# Mutations at the interface of a minibinder and Cellulomonas thioredoxin

The starting design was a 94-residue minibinder that laid two helices against its target, thioredoxin from Cellulomonas. All structures were predictions, and every change in binding was computed from them rather than measured.

Target sequence: MSTVDVTDLTFEHEVLRSDLPVVVDFWAEWCGPCRLVSPVIEELSEEYAGRVKFVKVDTEENPGLREDMRVQSIPYLAFFTGGELENGLIGARPKAVIKEAVEELLAARETQSGS

Starting design: PSPEFRRVLAKLRREIRHLQRNIRFYNSQLRRYRRYEALLAGAGGGDDAEAVAKIREANAIIADQLPWLRGKIDRKIARIRSLIAELRRIAASQ

Structure prediction before any mutation:
């Protein structure tokens, strides 16, 4: 399993202080469409190993993070680089769409690394 | 407004959104820290020792996070001030 479960207590370390761009998958067990996204995230986590970190947040177990990140609908993918939220995708999206957002995140990191 | 002014303004708006989010998270962790401090201060011999130990451990983690989160906020404020100064310089040159 290539993804990391993240909580209210570990978010700062795992996401905000990550040396890699991070994709955060906000989900819940009751969320049917979340089950369509999960295997895509697992595939991408292996494909981008060492380049992009993929983490999961259970919104039922971590309501503070849901509120702080203003997550109103799940599945929701949040894209972080340099500890800042740069993009978000709402809903179950095809792998190609998610991968395009990951590539945009990597491109944004490259322009920020020089400052 | 010039293309340069619009570009810098867009950066400023983005940094402000980042700052607002950073402040929300900091305040959330600070509230959690204060809540755990209160629980620990009220804990006595009748409380589950293992549960108290877990709260104490969680609170130590949060305490270590708070200075770093505050530093992040301070750096964003400094960046925002710099962008405002740049916008003023561009406006004065036009």
């Amino acid at each position: 399993m290539s993804t990391v479960d993240v909580t209210d207590l570990t978010f700062e370390h795992e996401v905000l202080r990550s040396d890699l761009p991070v994709v955060v998958d906000f989900w819940a067990e009751w969320c049917g469409p979340c089950r369509l996204v999960s295997p895509v995230i697992e595939e991408l986590s292996e494909e981008y190993a060492g380049r992009v970190k993929f983490v999961k947040v259970d919104t039922e177990e971590n309501p503070g993070l849901r509120e702080d990140m203003r997550v109103q609908s799940i599945p929701y993918l949040a894209f972080f680089t340099g500890g800042e939220l740069e993009n978000g995708l709402i809903g179950a999206r095809p792998k190609a769409v998610i991968k395009e957002a990951v590539e945009e995140l990597l491109a944004a990191r490259e322009t920020q690394s020089g400052s | 407004p010039s293309p340069e002014f619009r570009r810098v303004l867009a950066k400023l708006r983005r940094e402000i959104r980042h700052l607002q989010r950073n402040i929300r998270f900091y305040n959330s962790q600070l509230r959690r820290y204060r809540r755990y401090e209160a629980l620990l201060a009220g804990a006595g011999g009748g409380d589950d020792a293992e549960a108290v130990a877990k709260i104490r451990e969680a609170n130590a983690i949060i305490a270590d996070q708070l200075p770093w989160l505050r530093g992040k906020i301070d750096r964003k404020i400094a960046r925002i001030r710099s962008l405002i100064a740049e916008l003023r310089r561009i406006a004065a040159s036009q």

Target residues are labelled as such throughout; all others belong to the binder. Helix 1 ran from a target strand, where R14, H18, R21 and N22 met target E84, L85 and E86, to a salt bridge between R32 and target D8. In between, F25 rested on target F11, L16 and L65, while R24 and S28 hydrogen-bonded to target D68. On helix 2, A58 and I62 covered target L9, and Q65, W68 and L69 gathered around target E12. K72 and K76 both paired with target E84.

## The acidic helical face and the E84 strand

The first design, Q29R/Q65N, was predicted to stabilize the complex. Q29 had only grazed target D8, whereas R29 hydrogen-bonded to its backbone and formed salt bridges with target D8, E12 and D68. N65 exchanged a hydrogen bond to the target L9 backbone for one to target R17. A long cationic side chain plausibly suited the acidic cluster, although either mutation could have contributed. This design became the running best.

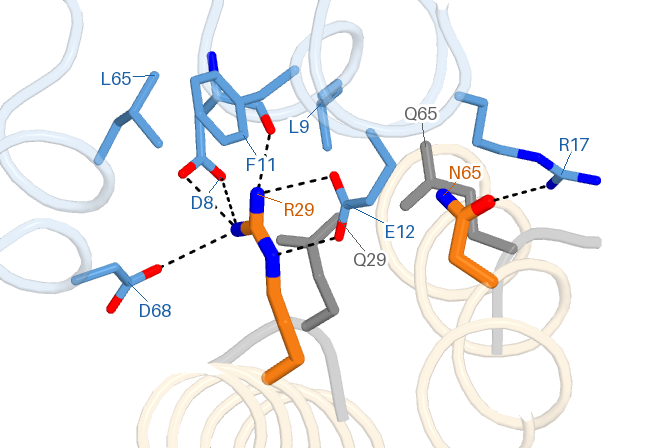
Q29R/Q65N near target D8, E12, R17 and D68, with old side chains in gray, new ones in orange and target residues in blue. Throughout, dashed lines are the polar contacts of just the one model drawn; a bond that most other predictions lack is treated as absent in the text.

H18D/W68F ranked about level with the running best and was not adopted. The binder took a different pose, in which D18 lacked histidine's contacts with target E84 and E86, and F68 lay loosely by target G82 and E84, away from target L16 and R17. The contacts did not explain why these losses were tolerated.

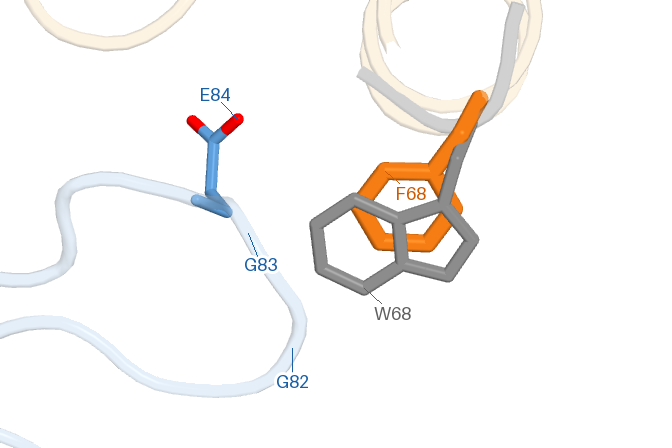
W68F near target G82, G83 and E84, with the old binder superposed on the new pose.

N22H/R32L/W68Y/K76Y was predicted to be severely damaging. The binder could no longer be placed reliably on the target. R32 had paired with target D8 and D68, and N22 and K76 had engaged target E84, so removing two positive charges from an acidic interface was one possible cause.

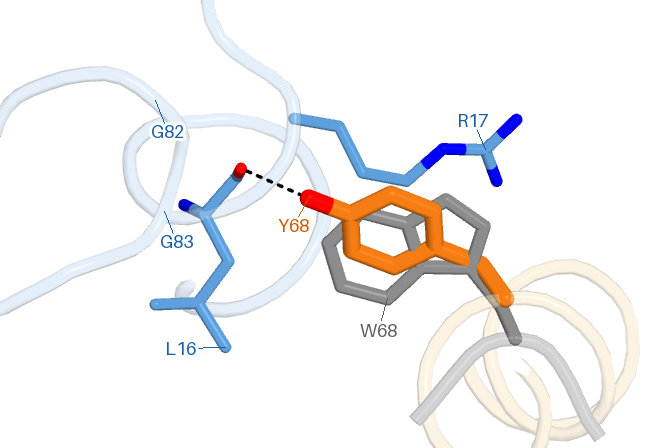
W68Y with target L16, R17, G82 and G83.

With S28N/K72Y, the modelled interface deteriorated sharply. N28 still hydrogen-bonded to target D68. Y72 offered a hydrogen bond to target E84 in place of lysine's salt bridge there and its bond to the target G83 backbone. Elsewhere, N22 lost its bond to target E84 and R29 its salt bridge with target D8, suggesting that the bulkier replacements disturbed their neighbours.

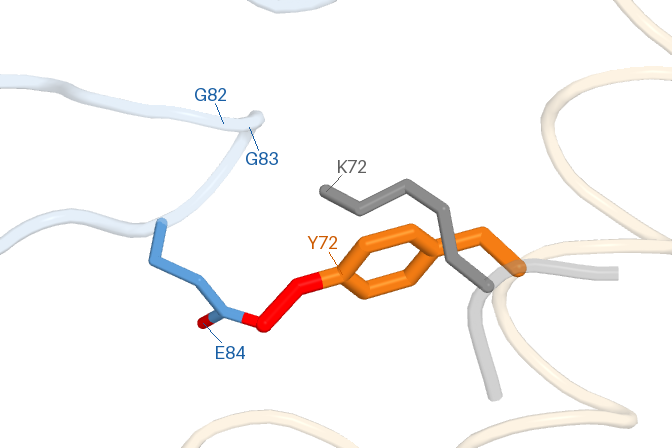
K72Y beside target G82, G83 and E84.

H18F/L69I gave a poorer predicted binder. F18 still lay against target E84, but its ring could not reproduce histidine's hydrogen bond to target E86. I69, like the leucine before it, made only glancing contact with target E12. The cost could have come from the larger ring at 18 or the β-branched side chain in helix 2.

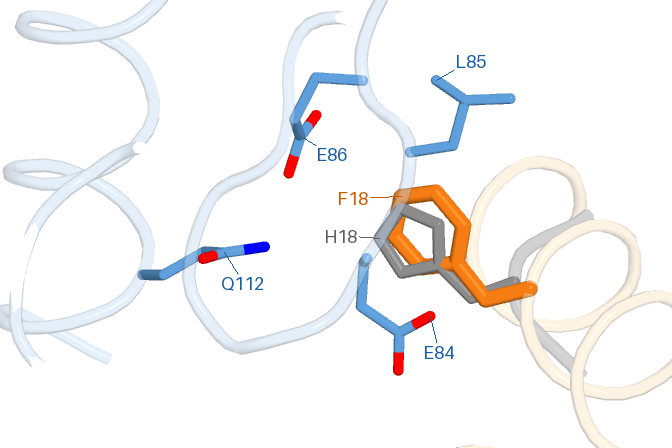
H18F near target E84, L85, E86 and Q112.

## Around target L16 and R17

R14K/W68Y ranked higher and became the running best. K14 preserved the salt bridge with target E86 while giving up arginine's contacts with target Q112. Y68 packed against target L16 and R17 as tryptophan had, and added a hydrogen bond to the target L16 backbone. That bond may have helped, as may a new salt bridge between D64 and target R17.

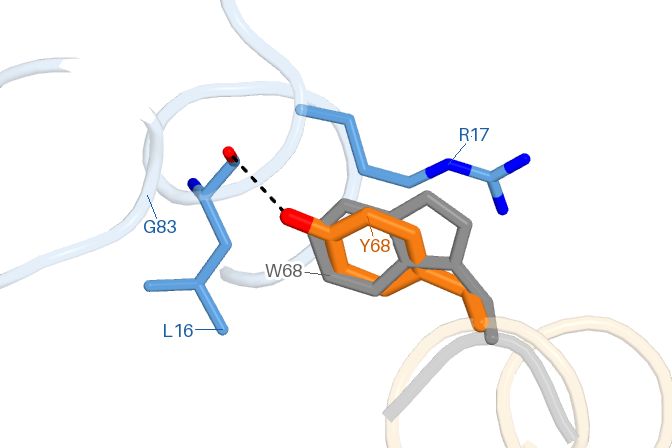
W68Y beside target L16, R17 and G83.

S28A/L39A/N65W/Y68W was predicted to be tolerated, with no clear gain, and the running best was retained. Hydrogen bonds from S28, N65 and Y68 to target D68, R17 and L16, respectively, disappeared. A28 and W68 stayed in contact, while W65 spread over target E12, H13 and R17, so added packing may have offset the lost bonds. Position 39 lay outside the interface.

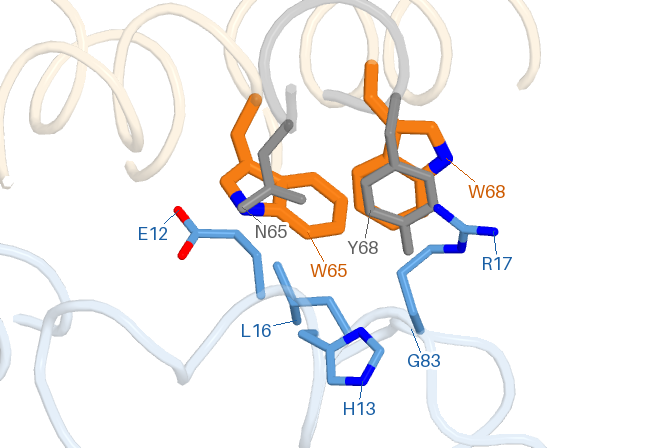
N65W/Y68W with target E12, H13, L16 and R17.

H18I/R24Y/L69Q/K76E was predicted to destabilize the complex greatly. Y24 lay against target D68 and R70, Q69 touched target L16 instead of target E12, and I18 only skimmed the target strand. E76 brought a negative charge close to target E84, and K14 lost its salt bridge with target E86. Poorer charge pairing along the strand was a plausible contributor.

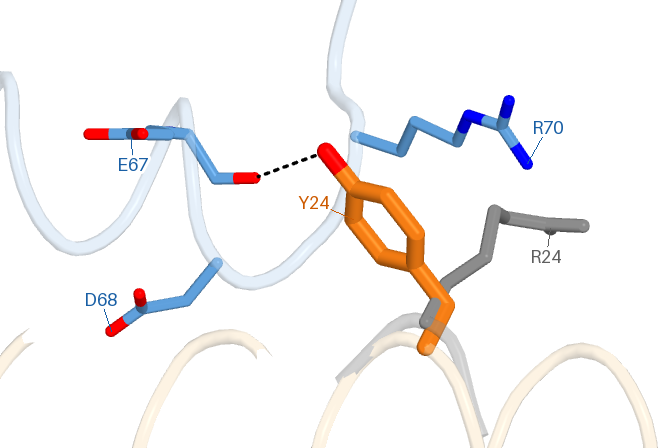
R24Y near target E67, D68 and R70, with the old binder superposed on the new pose.

## The hydrophobic patch and the adjoining strand

F25Q/A58V ranked far lower. No dependable pose emerged for this design. F25 had been seated among target F11, E12, L16 and D68, and A58 against target L9. Glutamine was probably a poor substitute for an aromatic ring on this partly nonpolar surface, although crowding by valine could not be excluded.

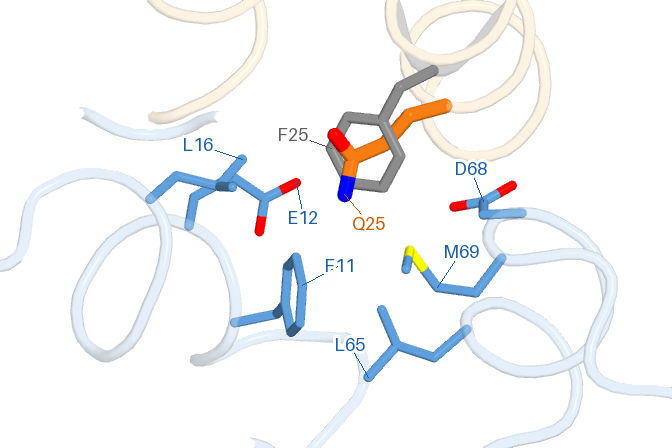
F25Q with target F11, L16, L65 and M69.

H18D/R21Q/L39I/Y68F was a much poorer predicted binder. The pose shifted, leaving D18 without a stable partner and F68 brushing target E84, away from tyrosine's site on target L16 and R17. Q21 still touched target L85, and I39 remained off the interface. Both designs combining D18 with F68 thus changed pose, perhaps because the acidic strand repelled aspartate, though only this one ranked lower.

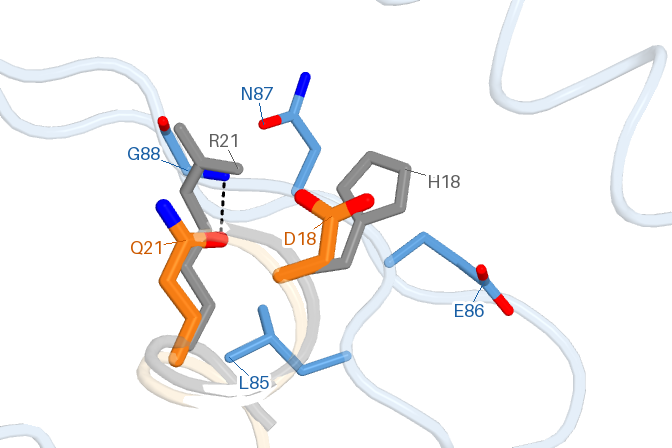
R21Q/H18D near target L85, E86 and N87, with the old binder superposed on the new pose.

The modelled interface improved with H18I/R21M/N22Y/K72R, which was carried forward as the running best. M21 packed against target M69 and F80, where arginine had lain on target L85. Y22 traded asparagine's bond to target E84 for contact with target L16 and a hydrogen bond to the target G83 backbone. I18 stayed on target E84, while R72 paired with that glutamate and moved its backbone bond from target G83 to G82. Fuller coverage of nonpolar surface was a likely benefit, but no single mutation could be credited.

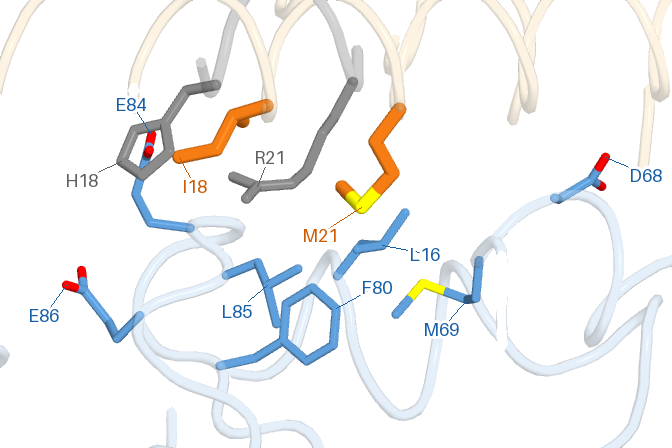
R21M/H18I among target M69, F80, E84 and L85.

## Around target D68, R70 and D8

E15D/R24H was predicted to be damaging. D15 remained unfavourably close in charge and position to target E84. H24 bonded to and packed against target D68, but lacked arginine's backbone bond there and its packing on target R70. M21, Y22 and S28 also lost contacts, so the shorter side chain at 24 may have altered the seating of helix 1.

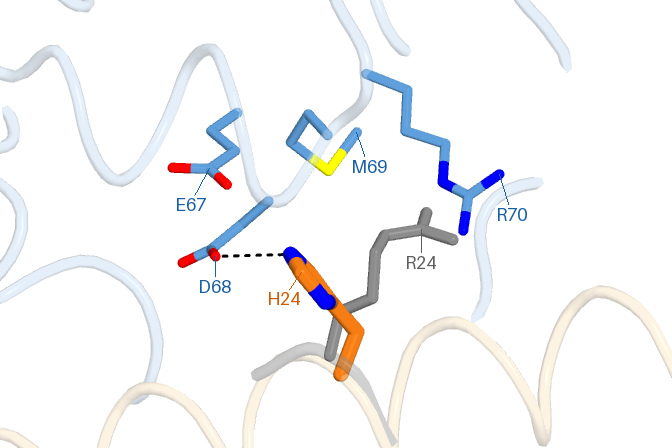
R24H beside target D68, M69 and R70.

A large drop in rank followed R24E/F25V/I61L/L69V. The prediction did not settle on a binding mode. Valine was probably too small to replace F25 across target F11, L65, D68 and M69, and a glutamate side chain could not donate R24's hydrogen bond to the target D68 backbone. The helix 2 mutations, near target L9 and E12, may have added to the loss.

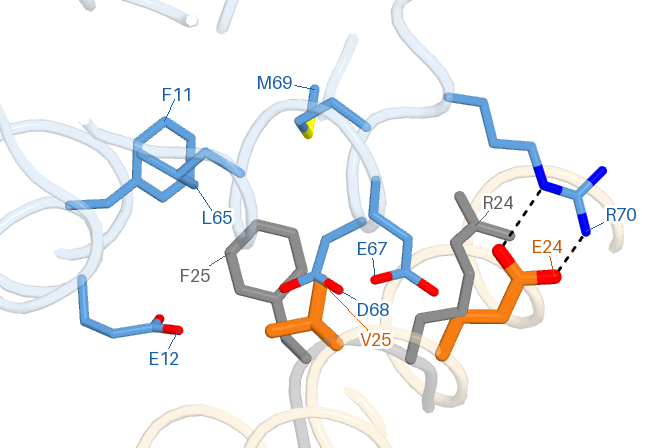
F25V/R24E with target F11, L65, D68 and R70.

R29V/R32H/D64Y/Y68F was predicted to be strongly destabilizing. Its placement on the target was uncertain. The mutations removed the side chains that had formed salt bridges with target E12 and D68 (R29), target D8 (R32) and target R17 (D64), along with the hydroxyl of Y68. The combined loss of polar pairing offered a reasonable explanation.

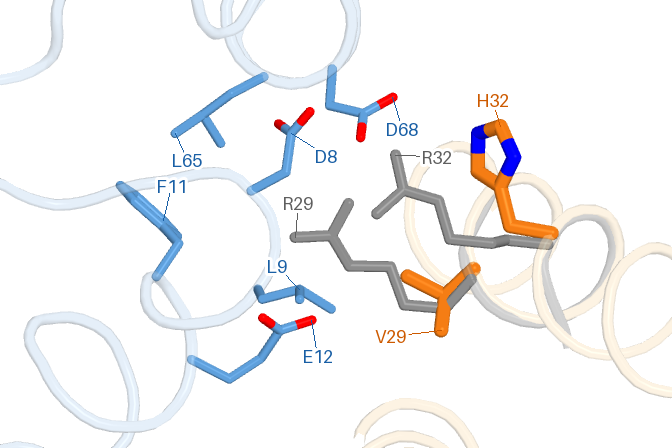
R29V/R32H near target D8, E12 and D68, with the variant superposed on the earlier design's pose.

R29M/Y68F ranked lower than the running best. Methionine, long but uncharged, scarcely reached target D8 and could not maintain the salt bridges with target E12 and D68. F68 lay on target E12 and R17 without tyrosine's bond to the target L16 backbone. Either the missing charge or the missing hydroxyl could have been responsible.

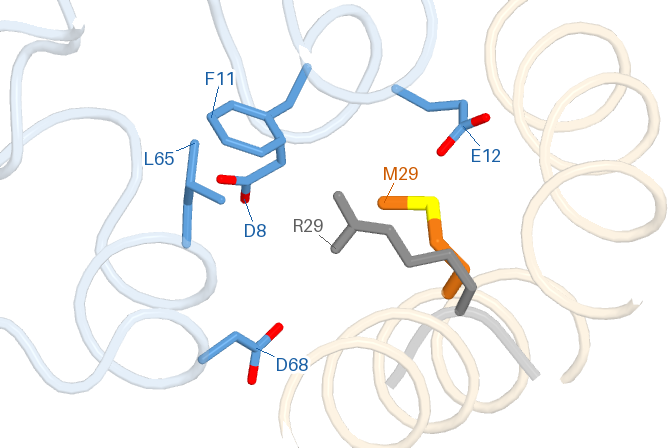
R29M near target D8, E12 and D68.

## The middle of helix 1 and its neighbours

I18E/R72N left predicted binding essentially unchanged, and the running best stood. E18 sat near the like charge of target E84 but packed along the strand and hydrogen-bonded to the target L85 backbone. N72 lost arginine's links to target G82 and E84. The new backbone bond, together with a salt bridge from K14 to target E84, may have compensated.

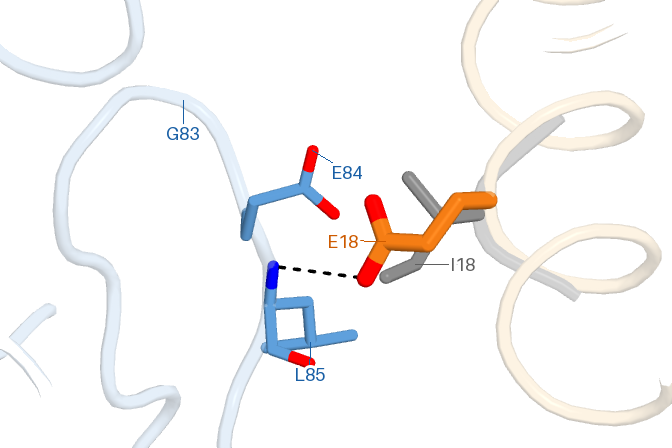
I18E beside target G83, E84 and L85.

Y22F/R24L caused the modelled interface to deteriorate markedly. Lacking the hydroxyl, F22 made no hydrogen bond to target G83 and only brushed target L16. L24 kept the packing on target R70 and removed a like-charge pairing, but lost the bond to the target D68 backbone. These hydrogen bonds to the target's main chain appeared to matter more than the relief of repulsion.

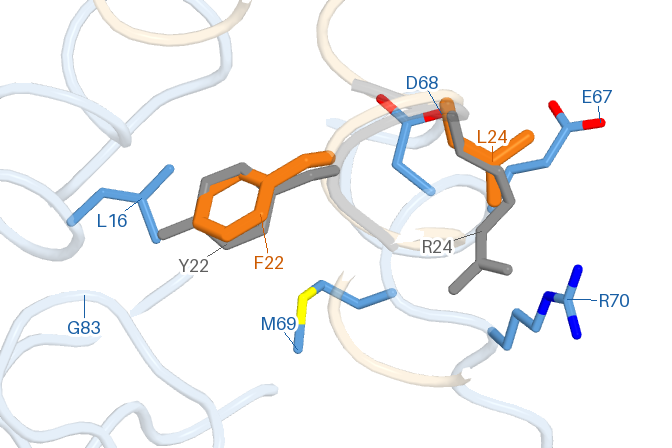
R24L/Y22F with target L16, D68, R70 and G83.

F25N/I62Q produced a far poorer predicted binder. No well-defined complex was obtained. Polar amides replaced both the ring that had covered target F11, L65 and M69 and the isoleucine on target L9. As with the earlier replacements of F25, lost hydrophobic packing was the likely cause.

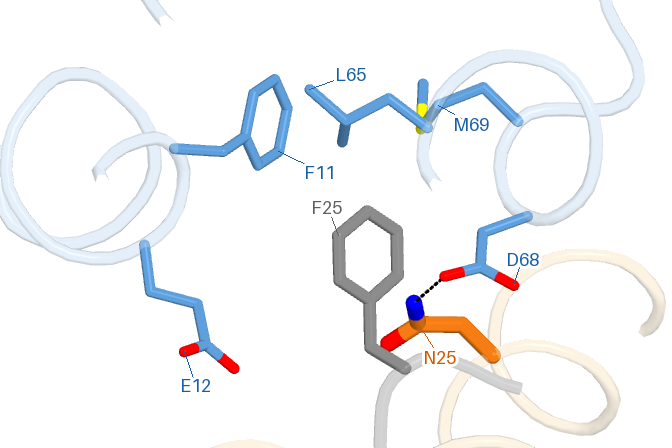
F25N with target F11, L65, D68 and M69.

M21F/L69I was predicted to be highly damaging. F21 reached target M69 and F80 just as methionine had, while I69 loosened the contact with target E12. F25 shifted from target M69 toward target E12 and L16, and Y22 lost its packing on target L16. The rigid ring may have crowded these neighbours, although the contacts alone did not account for so large an effect.

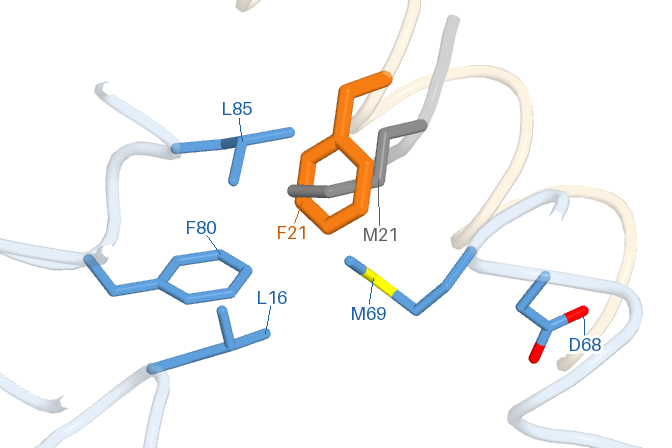
M21F among target L16, M69, F80 and L85.

## The whole interface

The best design overall combined Q29R/Q65N, R14K/W68Y and H18I/R21M/N22Y/K72R. It ranked far higher than the starting design, and its interface was predicted with confidence.

Final design: PSPEFRRVLAKLRKEIRILQMYIRFYNSRLRRYRRYEALLAGAGGGDDAEAVAKIREANAIIADNLPYLRGRIDRKIARIRSLIAELRRIAASQ

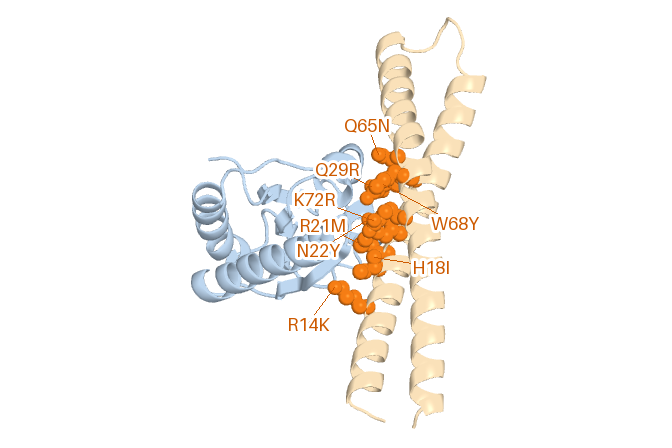
The final complex, with the target in pale blue, the binder in pale orange and side chains that differ from the start as orange spheres.

Because mutations always came in groups, preferences at single positions remained inferences. The predictions favored a hydrophobic centre on helix 1, with aromatic F25 on target F11, L65 and M69, and flexible M21 on target M69 and F80. Around it, they favored side chains able to hydrogen-bond to the target backbone: Y22 to target G83, R24 to target D68 and Y68 to target L16. Positive charge suited the acidic rim, with R29 and R32 facing target D8, E12 and D68, and K14 and K76 facing target E86 and E84. Positions 18, 28, 65 and 72 accepted some quite different side chains when other contacts were gained.

The changes to avoid, according to the predictions, were a small or polar residue at 25, loss of arginine at 24, 29 or 32, and removal of the tyrosine hydroxyls at 22 and 68. Designs with an aromatic ring at 21 or 72, an acid at 76, or any of the replacements tried for L69 also ranked lower.